Antibody Fv design against a bacterial general stress protein

The target was the bacterial general stress protein FMN-binding split barrel domain-containing protein.

Target sequence, possibly one domain of the protein: MRDAEKTVGNMIDKLKTAFIGSIDSEGFPNMKAMLQPRKREGIKTIYLTTNTSSMRVAQYRENNHACIYFCDTRFFRGVMLRGTMEVLTDPASKEMIWQEGDTMYYPEGVTDPDYCVLKFTAISGRFYSNFKSESFAVE

Starting Fv, with heavy (H:) and light (L:) chains each numbered sequentially: VH: QVQLQQSGPGLVKPSGTLSLTCAVSGASISKDDILSWVRQSPGRGLEWIGGILRSGRTNYSPSLKSRVTMSVDQPKNQFSLHLTSVTAADTAVYYCARRKGRGDYWGQGTLVTVSS VL: DIQLTQSPSSLSVSVGDRVTITCRASQAVGYRGAWYQQKPGKAPKLLLYALSRRQSGVPSRFSGSGSGTDFTLTISSLQPEDFATYYCQHAYGLVFFGGGTKVEIK

Here is the predicted structure of the unmutated complex.
């Protein structure tokens, strides 16, 4: 892959769905479809929203090992990023990614206790295209 | 003090359109407001009709979605409900409501009767 | 869609009684449970939101709790002004109300 940051970054910006992976208390992988990430810093850090009361938050608090997958609907192209997930509830983080329309789901607004931020930090990834795959490090 | 004042006709013919307006005084409609319509009838209790944001983004009750339109008029500081193809089952007291964080404000209620 | 089942549908009680009203949702509610009070001829009034947080001006005799699919409203010592109909609510993008519980004087 010529430039992982450019290629993967473009995929993150364009694709409307992210798939996140977590580990449950029995050690089995769990997966959930998520809305498009709210913000990224390169491909190293990716921010999503979720409900504080959700199963994924409980799982990441016990085991922060995570992945995020982006699937390009234009055939056989995808990327998995492997890393860690941190649950953030501080006001600055919540303000940072708050969007209009969230009020429909979080009636107390940005301070709603069931609104939290997931901060994903990538360590490595694997790109899939044209029946080939390539691993890369994330710096 | 924030107040919600409702207006609109209290009698609507079957197959017609129910139209109500809620005027907000004491505060401007903000981006954090959820503006709602709720109705109440003796046989069905409280029923949420829909909510709208200042931007025009809406969510409607699934059972009413095909017949409901809501709108916000920011210059007039008002929001409105339109319910089409009404029948006697739509006879109810209609309330507008505003939720902003902890703030909970309701209009006075308007009895709308659907009758020939 | 979430269905909310309130129980009981009515109560005949005396001033000073402890009242408990239960709301059962068809799905887990998180922090999305609320309780409204309505007196005849008046609009509903928010009592509790986020399961247990009291709205400003709501007396401390009103309390709420819940987990999973069930949440409750408790009035620790009923006062004359508490005779009313109570509705539970769940709101998460869409809004659903319970069928109501009428609290009447015995």

All complexes were modelled, so structures and binding outcomes alike are predictions rather than measurements.

The first mutant, L:G93R, was predicted to bind far worse than the starting design. The backbone of L:G93, in CDR-L3, had formed a hydrogen bond with the backbone of target M104, and with arginine there the Fv could not be placed reliably. Such a close approach of two main chains probably left little room for a side chain.

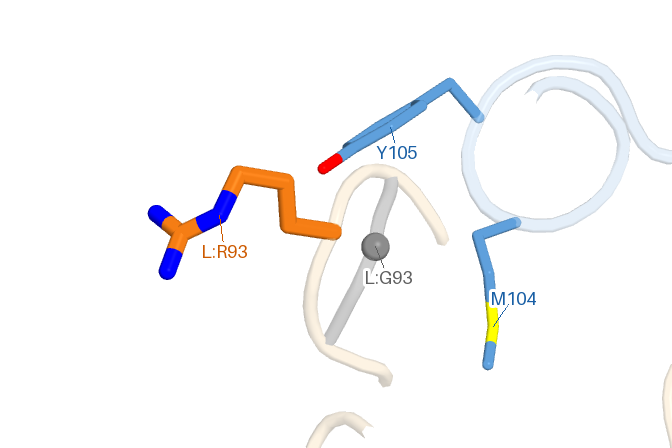
L:G93R beside target M104 and Y105, with the old residue gray, the new side chain orange and target residues blue. These views use one predicted model apiece and draw its polar contacts as dashes; the text follows the consensus of the predictions, so the two can differ.

With H:K100H/H:G101Y, the modelled interaction got stronger, and this mutant became the running best. Neither new CDR-H3 residue made steady contact with the target, whereas H:G101 had grazed target P107 and E108. Elsewhere, H:R57 stopped packing against target G101, and L:R32 against target Y106 and D114. The contacts did not explain the gain, and neither change could be credited alone.

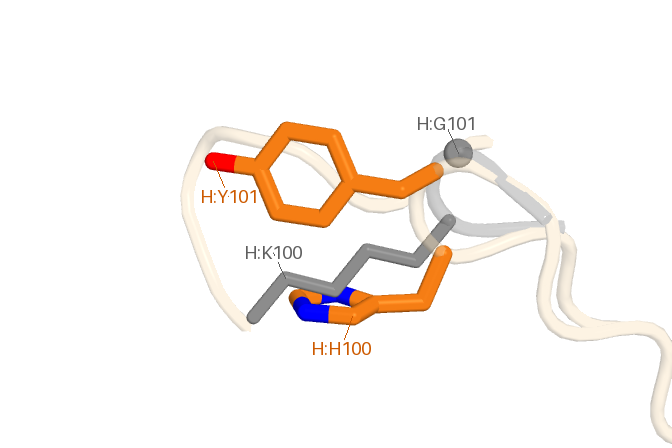
H:K100H/H:G101Y, with the old binder overlaid on the new pose and no target residue near enough to draw.

H:K31N/L:G93L was predicted to weaken binding greatly relative to the running best. H:K31, in CDR-H1, had only brushed target E100, while L:G93 had supplied the backbone bond to target M104. No dependable pose emerged. Leucine was the likelier culprit, since replacing that glycine alone had already been costly.

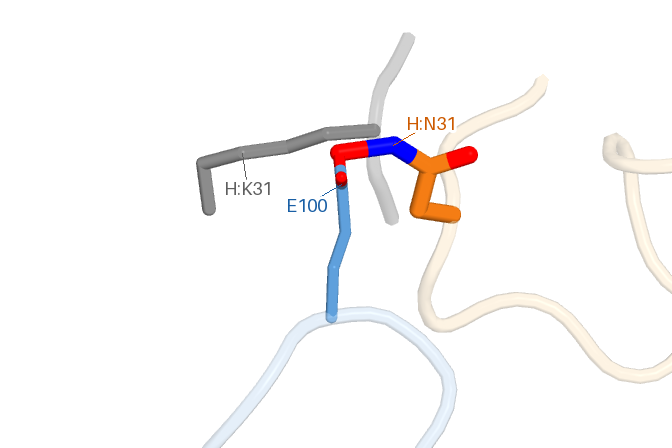
The H:K31N change near target E100.

The modelled interface deteriorated sharply with L:Y49F/L:G93F. The framework change removed a hydroxyl from a ring that lightly touched target P107, and the CDR-L3 change added a bulky ring at the backbone contact with target M104. Crowding there was plausible, but the resulting pose was too uncertain to show it.

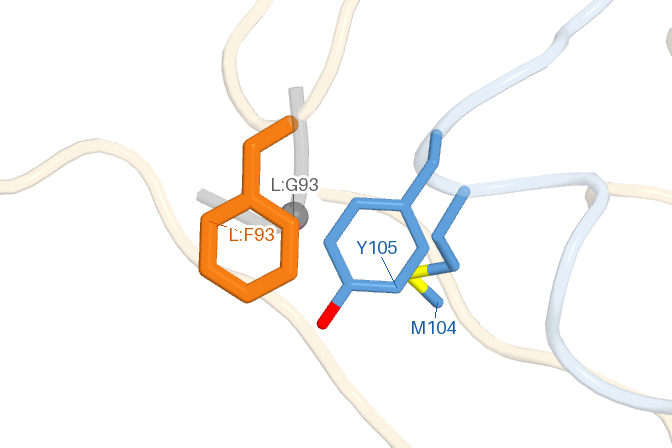
The L:G93F change beside target M104 and Y105.

H:K31Y/H:S55Y was predicted to bind much worse than the running best. Both positions had faced target E100: H:K31 touched it faintly, and H:S55, in CDR-H2, hydrogen-bonded to it. The mutant had no trustworthy pose. Two large rings may have fitted poorly where a flexible cation and a small hydroxyl had suited the glutamate, though their effects were not separated.

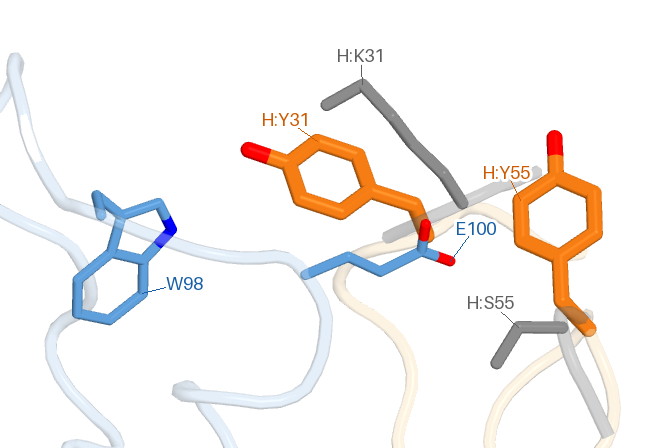
H:K31Y/H:S55Y with target W98 and E100.

For H:K31R/L:Y92F, the modelled interaction got weaker. Arginine preserved the positive charge near target E100. In CDR-L3, L:Y92 had rested against target Y105 and hydrogen-bonded to target N51, and phenylalanine kept the ring without the hydroxyl. Loss of that bond was a reasonable explanation, but the new pose was unreliable and neither change was tried alone.

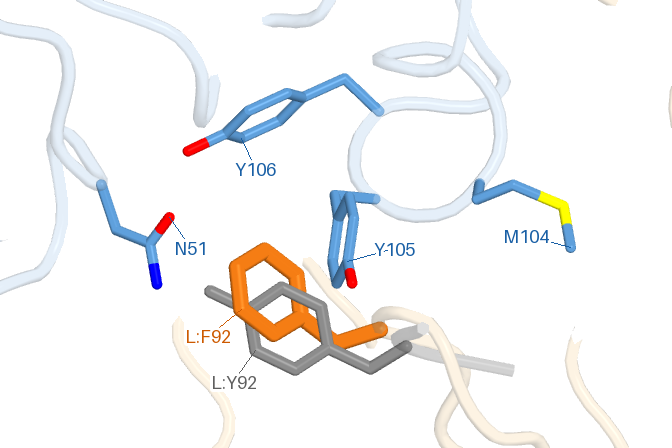
The L:Y92F change among target N51, M104, Y105 and Y106.

L:Y49G was predicted to strengthen binding and joined the CDR-H3 changes in the running best. The framework tyrosine had only grazed target P107, and glycine only grazed target E108, but the pose shifted. H:R99 gained a salt bridge to target E108, L:A50 settled against target P113, and L:R53 hydrogen-bonded to the backbone of target T111, while L:R32 lost its bond to the backbone of target Y105. Removing the ring seemed to let neighbouring residues fit this target loop more closely.

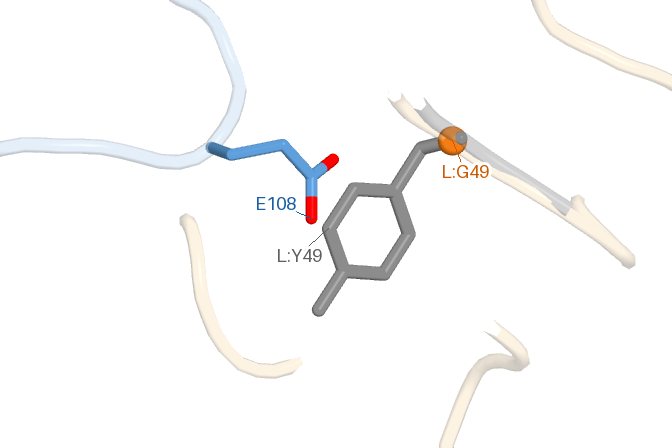
L:Y49G near target E108, with the old binder overlaid on the new pose.

H:R54K/H:T58V left predicted binding about the same and was not carried forward. In CDR-H2, lysine gave up the marginal contact of H:R54 with target E100, and neither threonine nor valine at heavy position 58 engaged the target steadily. These mild changes apparently lay too far toward the periphery to matter.

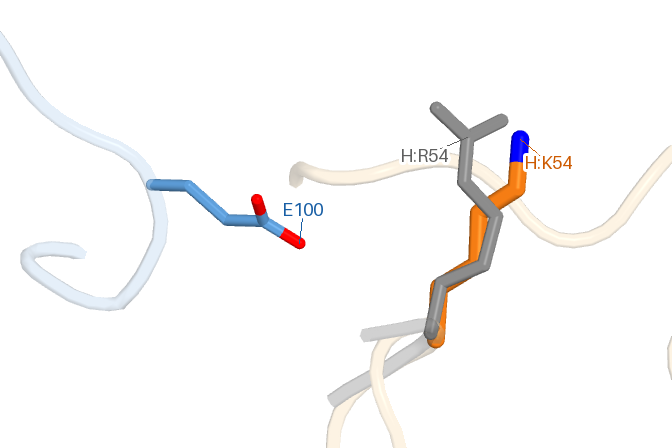
The H:R54K change near target E100.

L:G49Y/L:Q55H made the modelled interaction far weaker. The restored tyrosine packed against target E108, while histidine in CDR-L2 lost glutamine's faint contact with that residue. L:R32 gained hydrogen bonds to target N51 and the Y105 backbone, but L:R53 lost its bonds to target T111, and H:K31 no longer lay against target E100. This fitted the idea that the ring obstructed its neighbours, although histidine may have added to the cost.

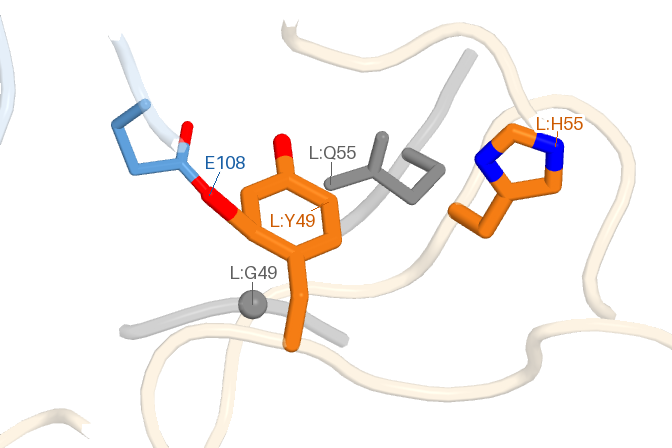
L:G49Y/L:Q55H beside target E108.

The single change L:R53V was predicted to weaken binding severely. This CDR-L2 arginine had lain along target E108, formed a salt bridge with it, and hydrogen-bonded to both the backbone and side chain of target T111. Valine, short and nonpolar, scarcely reached the glutamate. A new hydrogen bond from H:D32 to target W98 and packing of L:Y31 against target S53 evidently did not compensate.

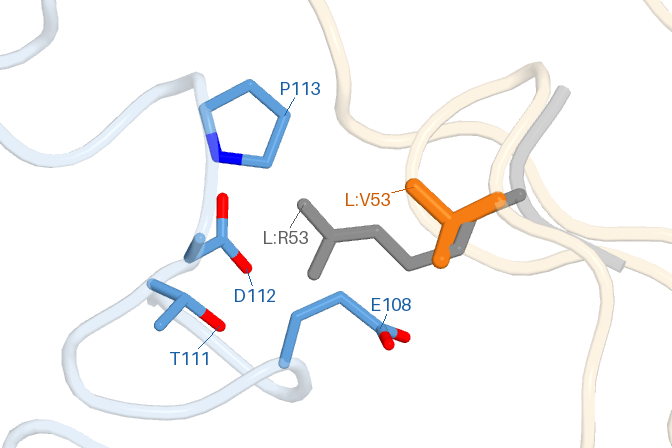
L:R53V with target E108, T111, D112 and P113.

L:Y31L was predicted to bind about as well as the running best, which stayed as it was. Leucine in CDR-L1 packed against target P113 and D114 just as tyrosine had, suggesting that this contact needed neither an aromatic ring nor a hydroxyl.

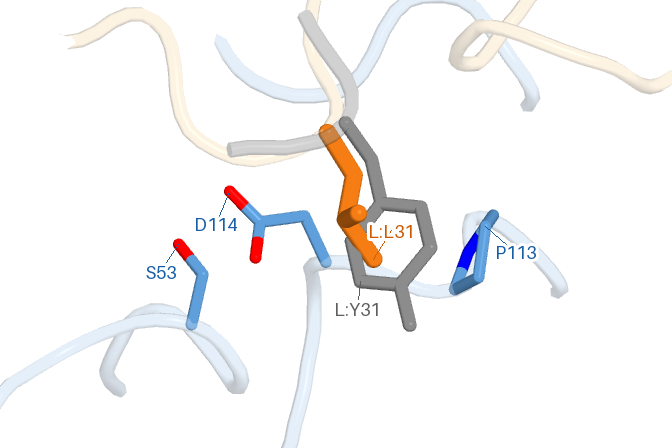
L:Y31L beside target S53, P113 and D114.

With H:L53Y, the modelled interface deteriorated greatly. The CDR-H2 leucine had sat against target G101 and M104. Tyrosine kept those contacts, reached target T103, and hydrogen-bonded to it and to the target M104 backbone. Further bonds appeared from H:D32 to target W98 and from L:R32 to target N51 and the Y105 backbone. These added contacts did not account for the result; the larger, more polar side chain may have strained the fit.

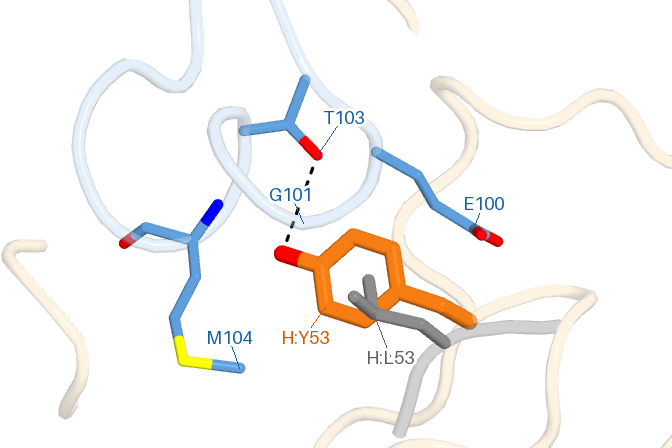
H:L53Y among target E100, G101, T103 and M104.

The mutant L:Q55L/L:G93S was predicted to bind far worse. Leucine removed a polar group that had skimmed target E108, and serine replaced the glycine bonded to the target M104 backbone. The Fv again lacked a credible pose. Every mutant replacing L:G93 had behaved this way, suggesting that even a small side chain was too much or that the loop needed glycine's backbone freedom, though L:Q55L may also have contributed.

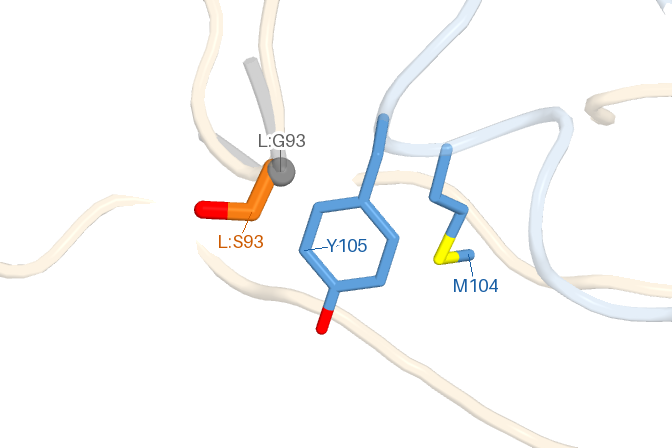
The L:G93S change beside target M104 and Y105.

H:R57W/L:A50K left the modelled interaction much weaker. In CDR-H2, tryptophan packed against target G101 and M104, which arginine had only brushed. In CDR-L2, lysine kept alanine's contact with target P113 and extended to target E108. L:R32 regained its bond to the target Y105 backbone, but the H:R99 salt bridge to target E108, the L:R53 bond to the target T111 backbone and the H:K31 contact with target E100 disappeared. Either bulkier residue might have disturbed the arrangement that followed L:Y49G.

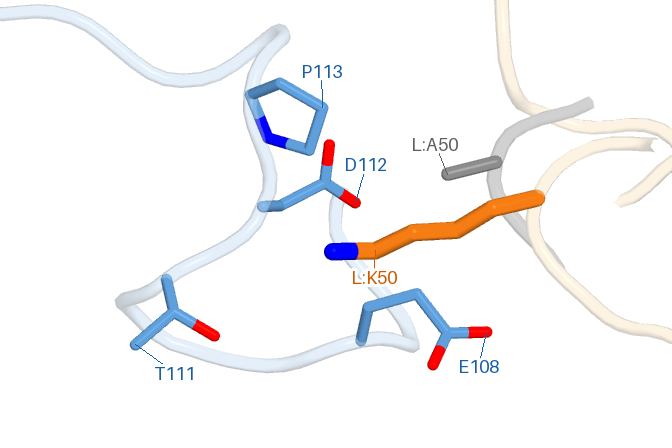
The L:A50K change with target E108, T111, D112 and P113.

The modelled interface improved with L:Y31L/L:R32K, which became the running best. Leucine preserved the packing against target P113 and D114. Lysine, also in CDR-L1, kept arginine's salt bridge to target D114, packed against that residue, and added hydrogen bonds to target N51 and the Y105 backbone. L:Q55 also gained a hydrogen bond to target E108. Because L:Y31L alone had been neutral, the gain probably depended on lysine, whose compact amino group may have fitted better among these polar partners.

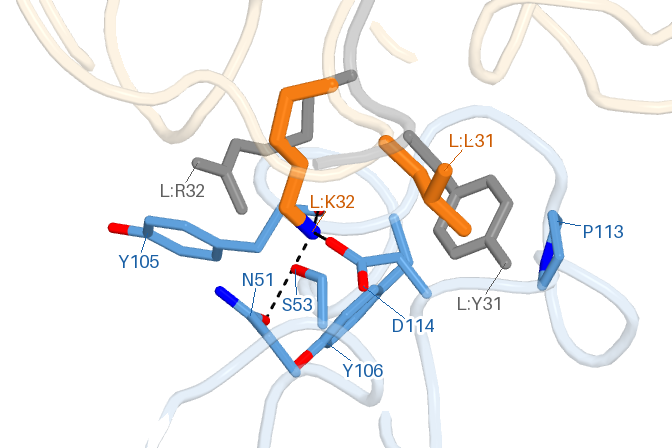
L:Y31L/L:R32K among target N51, S53, Y105, Y106, P113 and D114.

The overall best design carried H:K100H/H:G101Y/L:Y31L/L:R32K/L:Y49G. It was predicted to bind far better than the starting Fv, with moderate confidence in its modelled interface.

Final Fv: VH: QVQLQQSGPGLVKPSGTLSLTCAVSGASISKDDILSWVRQSPGRGLEWIGGILRSGRTNYSPSLKSRVTMSVDQPKNQFSLHLTSVTAADTAVYYCARRHYRGDYWGQGTLVTVSS VL: DIQLTQSPSSLSVSVGDRVTITCRASQAVGLKGAWYQQKPGKAPKLLLGALSRRQSGVPSRFSGSGSGTDFTLTISSLQPEDFATYYCQHAYGLVFFGGGTKVEIK

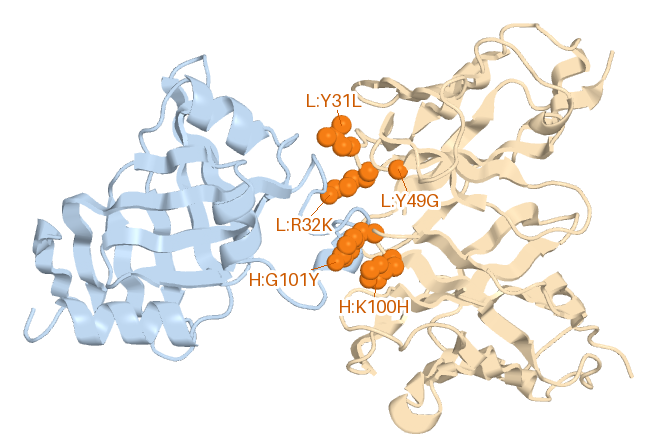
The whole final complex, with the target pale blue, the binder pale orange and side chains that differ from the start as orange spheres.

Taken together, the predictions favored positive side chains facing the target's acidic loop residues, supported by hydrogen bonds. Target E108 was held by salt bridges from H:R99 and L:R53 and a hydrogen bond from L:Q55, with the long L:R53 side chain also reaching target T111. Target D114 paired with L:K32, which also bonded to target N51 and the Y105 backbone. Nearby, L:Y92 offered a ring to target Y105 and a hydrogen bond to target N51.

For packing, the predictions favored small or medium nonpolar residues: H:L53 against target G101 and M104, H:I34 against target T103, and L:A50 and L:L31 against target P113, with tyrosine also tolerated at light position 31. They favored glycine at light position 93 for the backbone bond to target M104, and glycine over tyrosine at light position 49. The H:H100 and H:Y101 pair was also preferred, for unclear reasons, although the tyrosine lay against target G109 in the final model. They argued against replacing L:G93, trading L:R53 for a short nonpolar residue or enlarging H:L53 to tyrosine. Less certainly, because the changes came in pairs, they also argued against removing the L:Y92 hydroxyl or adding bulk at H:K31, H:S55, H:R57 or L:A50.